The target was a glyoxalase-like domain-containing protein: MADSPTHINALIVDATDPERLAAFWAELLGRPVVGRTGPYVWLRRENGLGLGFQQTAEPQSGKNRMHFDITSPDPASEQQRVEALGGRRLEQYADGGFLVMADPEGNEFCIIPEGPFELDDDGRTTYLEGR

The starting design was a 93-residue minibinder: SNYTLYINEYIGDDPNKGRVLYLQIEVEEDGKEAFAVNLQYENGKLSYDIDAEEALDELQSLLDDFVEEYKDSDDAEEIGRELIKLVQDYVAQ

This is the structural model for those sequences.
């Protein structure tokens, strides 16, 4: 199949405090802020994808229709880093071996293990290298 | 060198700020971040900054002249188009 001429240029996340939310993701992803224009705070582009945070007056409510999946060789360590930066683990464990987290504005995202994992008898994830 | 420009542009009308333009141009050289130009037009005022590891004095002079040239314009689409061309020409030299 030929490559498409269409590419996703950027993902824009609405934020009530785009500076704070951008700082969280910048540190977590190692992508520094590279610009501010009007209501937008922009992180450095990686792998062809821009990432921006756009000021909105409306706080997050309900379930988001999109979320990030981030990968980690050590999800337990990554959870601790997320929490230290102002995110939180949601009360439920994710089915299928994912940790479900929230960023400081309550946007859900998942930490995906790179390494092997297994499910226990209750369907909870055991990270073989990180437990 | 092979340069790629990535454009994030919004043009609109804001009830409090009037006509607005929010434009970011990220420039990669051979797949690596080289610099970014951030420009905004709102409240009748045009301003910019450059994100780069080192000073880009020629580019800054070009952008200072650009802002002076367009300071009284309210044509956000023309301003956006002409900034993109300025950066394209800058990396092509």

The modelled site comprised the target's strands and loops from Val33 to Gly48, together with Asn9 and Ala10. It offered nonpolar surface at Val34, Pro39 and Trp42, positive charge at Arg44 and Arg45, and backbone groups available for hydrogen bonds. The binder faced it with four strands. All structures and changes in binding described here were computed predictions, not laboratory measurements. Each candidate was made from the best design so far and compared with it.

The first candidate had asparagine in place of Asp51, a fourth-strand residue that rested against target Val34. It was predicted to bind better, and Asn51 was carried forward. The contact with Val34 was unchanged, so the gain may have come from setting a neutral amide, instead of a charged carboxylate, beside a nonpolar side chain.

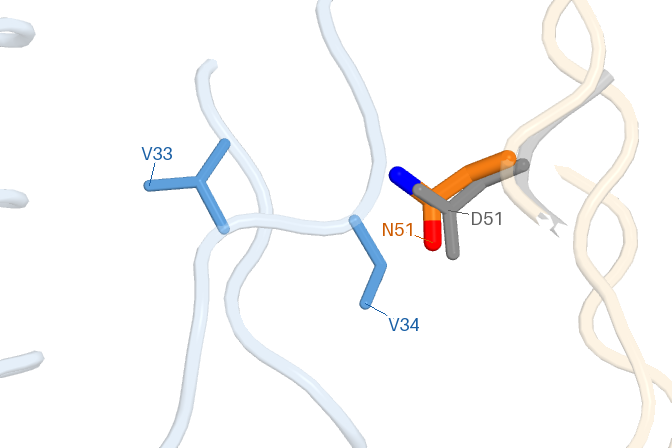
Asparagine (orange) in place of Asp51 (gray), with target Val33 and Val34 in blue. Throughout, dashed lines are the polar contacts of just the one model drawn; the description keeps to bonds found in a majority of the models.

The second candidate combined glutamate in place of Tyr6 with valine in place of Asn8, both on the first strand. Tyr6 had lain against target Arg45, while Asn8 had touched target Trp42 and hydrogen-bonded to target Asn9. The pair was predicted to weaken binding greatly and was dropped. No reliable bound arrangement emerged, and the loss could not be assigned to either replacement.

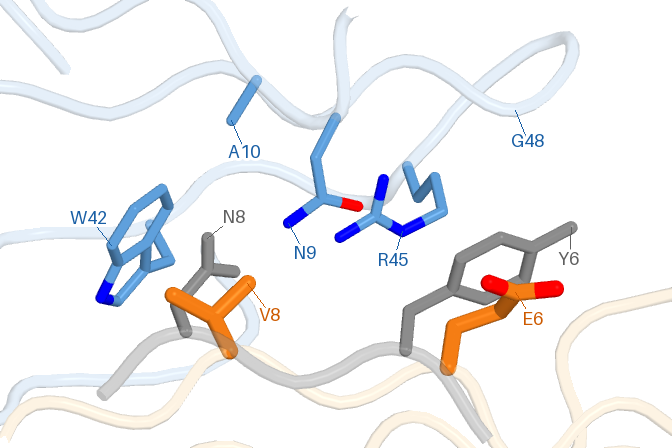
Glutamate in place of Tyr6 and valine in place of Asn8, with target Asn9, Trp42 and Arg45.

Next came isoleucine in place of third-strand Ala36, which had grazed target Val34, and arginine in place of Asn51, which had rested on it. This candidate was expected to be a weaker binder and was set aside. Both new residues contacted Val34, and binder Tyr10 reached target Gly38 and Pro39. However, binder Ile7 and Asn8 lost their hydrogen bonds to target Asn9, and binder Tyr22 left Pro39. The added bulk may have shifted the sheet.

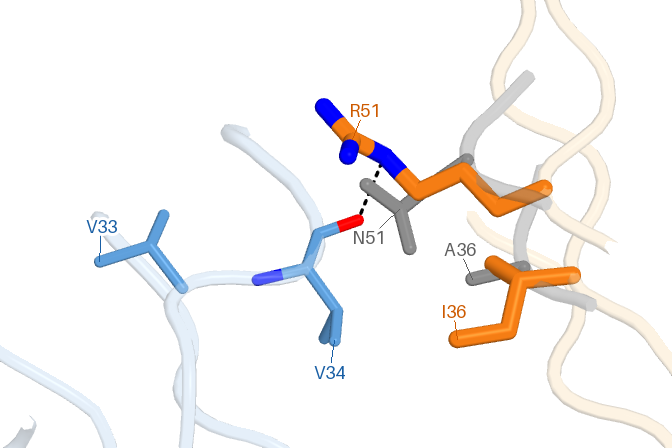
Isoleucine in place of Ala36 and arginine in place of Asn51, with target Val33 and Val34.

Tyrosine in place of Gln24 was paired with isoleucine in place of Asn51. Gln24, on the second strand, had contacted target Trp42, and Asn51 target Val34. The design was predicted to bind far worse and was discarded. Its placement on the target was too uncertain to show why.

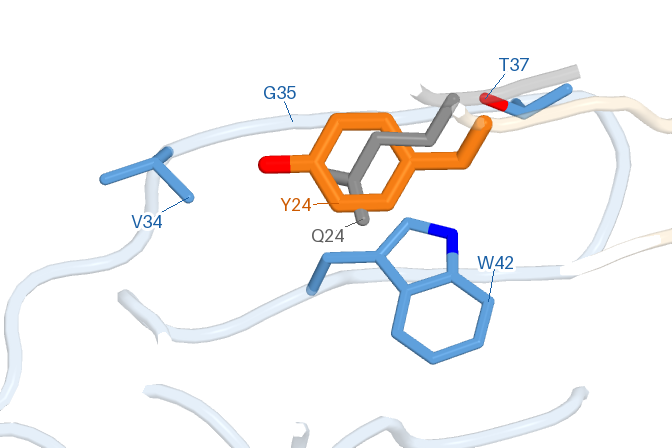
Tyrosine in place of Gln24, with target Val34, Gly35, Thr37 and Trp42.

Another candidate carried lysine in place of Tyr6 and alanine in place of second-strand Glu26. Both old residues had lain against target Arg45, with Glu26 also forming a salt bridge to it and a hydrogen bond to its backbone. The replacements were predicted to impair binding severely and were not kept. No dependable complex was obtained. Adding a positive charge while removing a negative one beside an arginine was plausibly unfavorable.

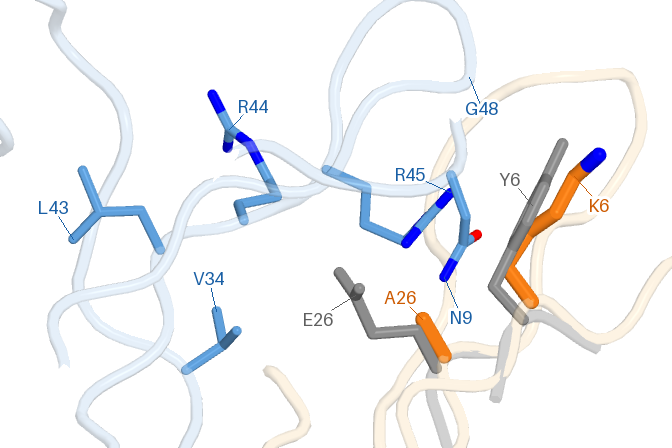
Lysine in place of Tyr6 and alanine in place of Glu26, with target Asn9, Arg44 and Arg45.

Leucine in place of Ile7 was then tried with valine in place of Asn8. Both old residues had hydrogen-bonded to target Asn9, Ile7 through its backbone, and Asn8 had also touched target Trp42. The candidate was predicted to bind worse and went no further. Leu7 preserved the backbone bond, while Val8 retained only the Trp42 contact. Lost polarity or leucine's lower preference for strands could have contributed.

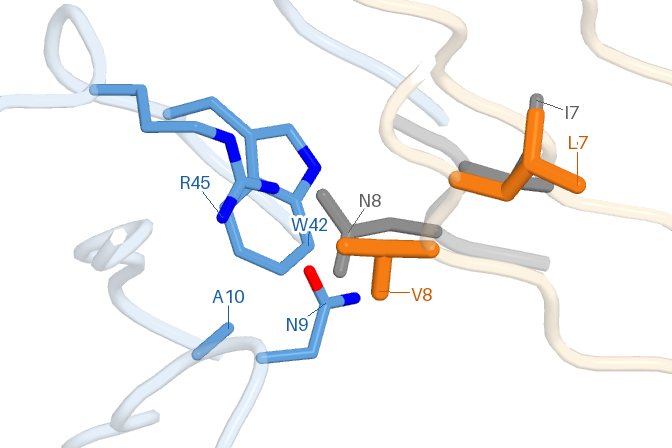
Leucine in place of Ile7 and valine in place of Asn8, with target Asn9, Ala10 and Trp42.

On the third strand, glutamine was put in place of Asn38, which had hydrogen-bonded to the backbone of target Val34 and touched target Gly35 and Thr37. Predicted binding was about the same, so Asn38 stayed. The longer amide kept those contacts. Elsewhere, binder Asn8 switched its hydrogen bond from target Asn9 to target Arg45, binder Tyr6 reached target Gly48, and binder Leu39 gained a backbone bond to target Thr37. These gains may have offset the loss of binder Glu26's bond to the Arg45 backbone.

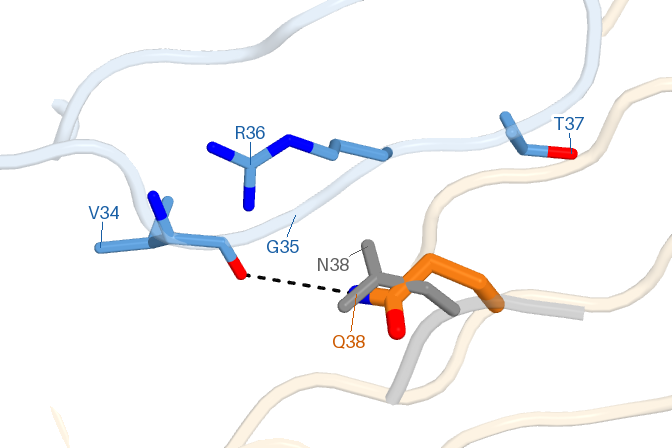
Glutamine in place of Asn38, with target Val34, Gly35, Arg36 and Thr37.

The following candidate had threonine in place of Gln24, which had touched target Trp42, and histidine in place of Asn38, which had engaged target Val34, Gly35 and Thr37. It was predicted to weaken binding and was dropped. Both positions kept their partners, but binder Glu26 lost its hydrogen bond to the backbone of target Arg45. The preceding candidate had tolerated that loss, so it was at most a partial explanation.

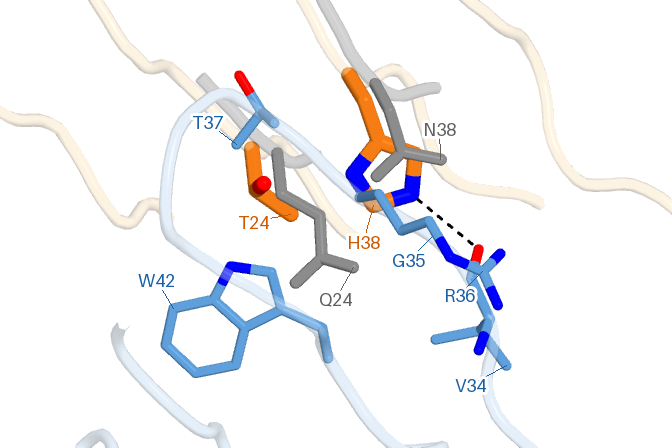
Threonine in place of Gln24 and histidine in place of Asn38, with target Val34, Thr37 and Trp42.

Lysine in place of first-strand Tyr10 came with aspartate in place of Asn51. Tyr10 had only brushed target Tyr40, and Asn51 had sat against target Val34. The result was expected to be a weaker binder and was not retained. Lys10 contacted Tyr40, and Asp51 still met Val34. Since aspartate reversed the earlier gain, it probably contributed, while the lysine's effect remained unknown.

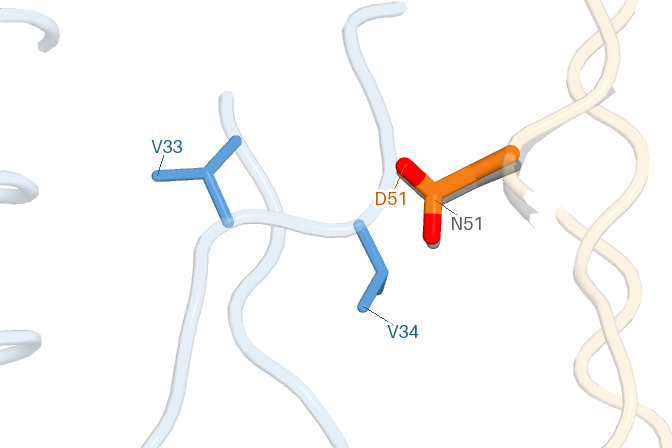
Aspartate in place of Asn51, with target Val33 and Val34.

A single replacement put asparagine in place of Tyr6, whose side chain had lain against target Arg45. It was predicted to impair binding, and tyrosine stayed. Asn6 still touched Arg45, but a small amide probably covered the arginine less well than an aromatic ring, which can also attract its positive charge.

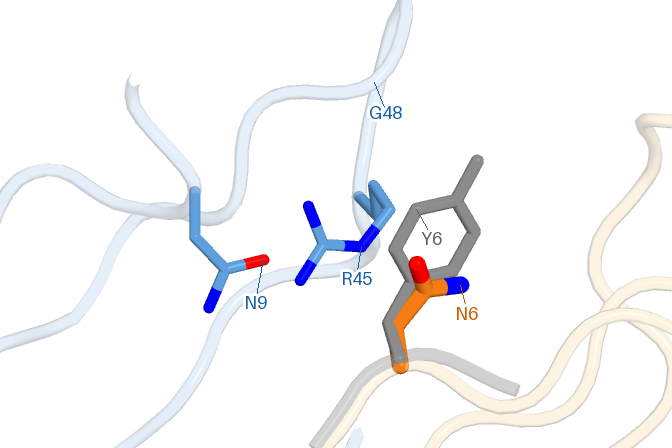
Asparagine in place of Tyr6, with target Asn9, Arg45 and Gly48.

Methionine in place of Tyr6, the neighbor of target Arg45, was combined with tyrosine in place of Leu23, a second-strand residue in marginal contact with target Thr37. This design was predicted to bind much worse and was discarded. It could not be placed reliably on the target, so losing the ring at position 6 and crowding at position 23 both remained possible causes.

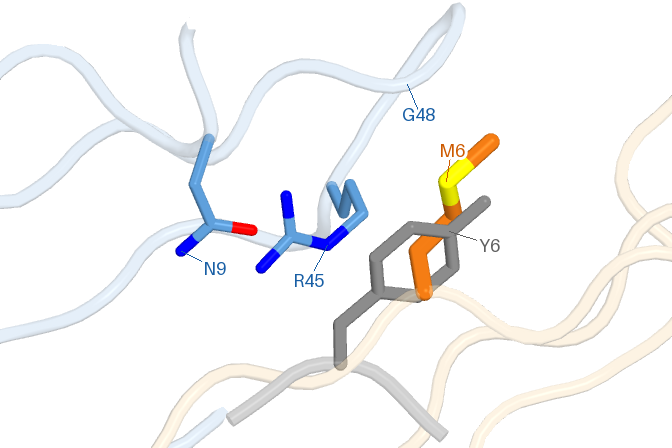
Methionine in place of Tyr6, with target Asn9, Arg45 and Gly48.

The second strand then received tryptophan in place of Tyr22 and histidine in place of Gln24. Tyr22 had covered the target's turn from Thr37 to Tyr40, and Gln24 had touched target Trp42. Together they were predicted to strengthen binding, and both joined Asn51 in the best design so far. Trp22 covered the same turn, and His24 contacted target Val34 as well as Trp42. Binder Glu26 also reached Val34 but lost its salt bridge to target Arg45. The rings may have covered the site more fully, although neither was tested alone.

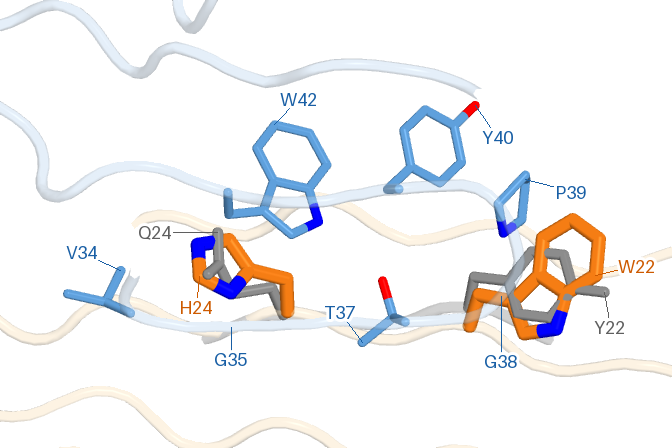
Tryptophan in place of Tyr22 and histidine in place of Gln24, with target Val34, Thr37 to Tyr40, and Trp42.

Phenylalanine in place of Tyr6 was accompanied by isoleucine in place of third-strand Glu42. Tyr6 had contacted target Arg45, and Glu42 had just reached target Gly38. The candidate was predicted to bind worse and was set aside. Phe6 remained on Arg45, Ile42 made no lasting target contact, and binder Gln40 gained one with target Thr37. These contacts did not explain the decline.

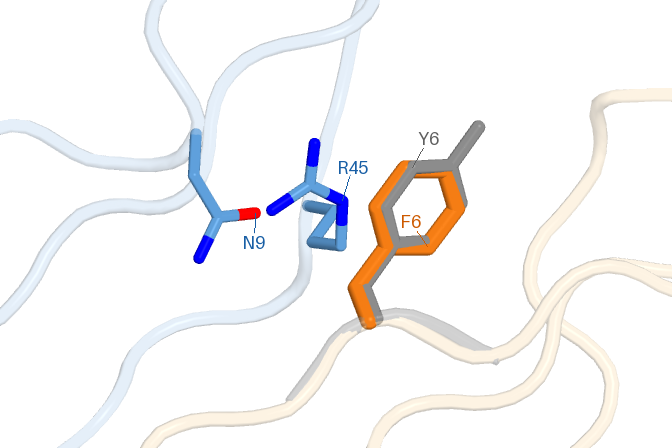
Phenylalanine in place of Tyr6, with target Asn9 and Arg45.

Next, phenylalanine stood in place of both His24 and Glu26. Each had touched target Val34, with His24 also meeting target Trp42 and Glu26 contacting target Arg45 and hydrogen-bonding to its backbone. The pair was predicted to impair binding and was not kept. Phe24 added target Gly35, Phe26 added target Arg44, and binder Asn38 bonded to the backbone of target Arg36. However, the bond to Arg45 disappeared, as did that between binder Ile7 and target Asn9. Broader contact apparently did not compensate.

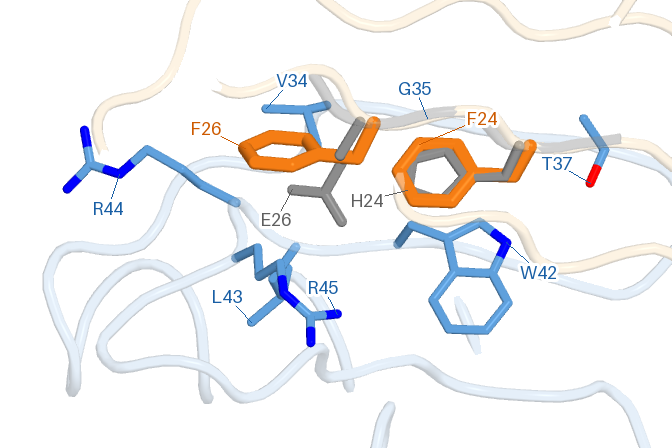
Phenylalanine in place of both His24 and Glu26, with target Val34, Trp42, Arg44 and Arg45.

Asparagine was tried alone in place of Glu42, which had grazed target Gly38. It was predicted to leave binding essentially unchanged, and Glu42 stayed. Asn42 had no persistent target partner, while binder Gln40 again reached target Thr37. This tolerance hinted that Phe6 had caused the decline when paired with Ile42, though isoleucine might have carried its own cost.

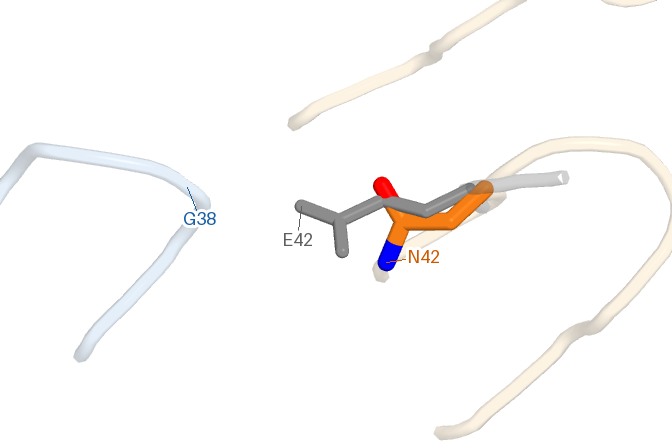
Asparagine in place of Glu42, with target Gly38.

A further candidate had isoleucine in place of Tyr6 and valine in place of Glu26. Both old residues had contacted target Arg45, and Glu26 had also bonded to its backbone and touched target Val34. It was expected to be a far weaker binder and was dropped. Both new residues still met Arg45, and binder Glu33 gained a bond to its backbone. However, position 26 lost its other interactions, and binder Ile7 lost its bond to target Asn9. Short, branched nonpolar side chains probably suited this charged loop poorly.

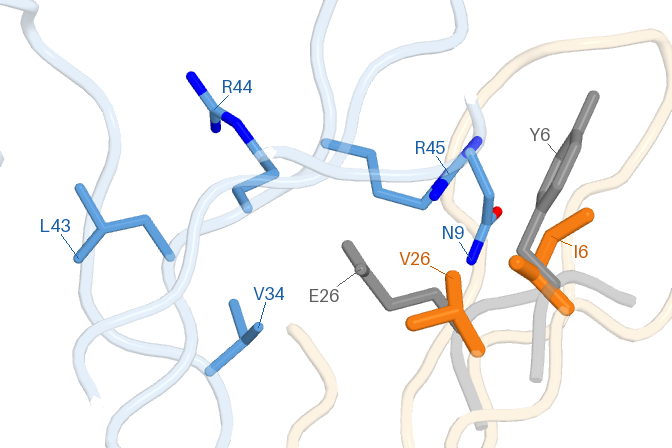
Isoleucine in place of Tyr6 and valine in place of Glu26, with target Asn9, Val34, Arg44 and Arg45.

Tyrosine in place of Glu33 was combined with valine in place of Leu83. Glu33, on the third strand, had rested against target Arg44, whereas Leu83, in the second helix, had no lasting target contact. The replacements were predicted to improve binding, and both were kept. Tyr33 spanned target Arg44 and Val34, binder Glu26 left Val34, and Val83 stayed off the interface. A ring bridging the arginine and the valine was the likelier cause, but its effect was not isolated.

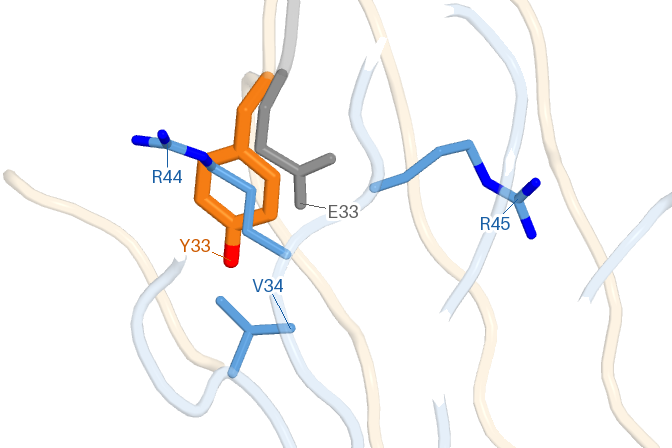
Tyrosine in place of Glu33, with target Val34, Arg44 and Arg45.

The best design overall carried Trp22, His24, Tyr33, Asn51 and Val83 and was predicted to bind far better than the start: SNYTLYINEYIGDDPNKGRVLWLHIEVEEDGKYAFAVNLQYENGKLSYDINAEEALDELQSLLDDFVEEYKDSDDAEEIGREVIKLVQDYVAQ

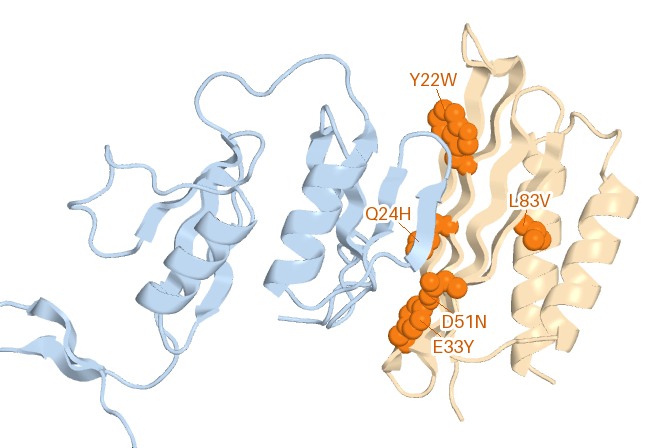
The final complex, with the target pale blue, the binder pale orange and side chains differing from the start as orange spheres.

The predictions favored a binder sheet that combined aromatic coverage with hydrogen bonds to the target's backbone. Beside target Arg45, they favored binder Tyr6 and Glu26, since every candidate that replaced either fared worse, although Glu26 was never replaced alone and its salt bridge appeared dispensable. Rings also featured in the favorable pairs: binder Trp22 over target Thr37 to Pro39, binder His24 against target Val34 and Trp42, and binder Tyr33 across target Val34 and Arg44. At binder position 51, a neutral amide was preferred to aspartate.

The rest of the modelled interface relied on binder Ile7 bonding through its backbone to target Asn9, binder Asn8 lying on target Trp42, and binder amides at positions 38 and 40 bonding to the backbone of target Val34 and Gly38. Either amide served at position 38, and peripheral position 42 tolerated asparagine. The predictions argued against removing the binder's Tyr6 or placing a charge at position 51. On the less certain evidence of paired replacements, they also disfavored valine at binder position 8, threonine or six-membered aromatic rings at 24, and nonpolar side chains at 26.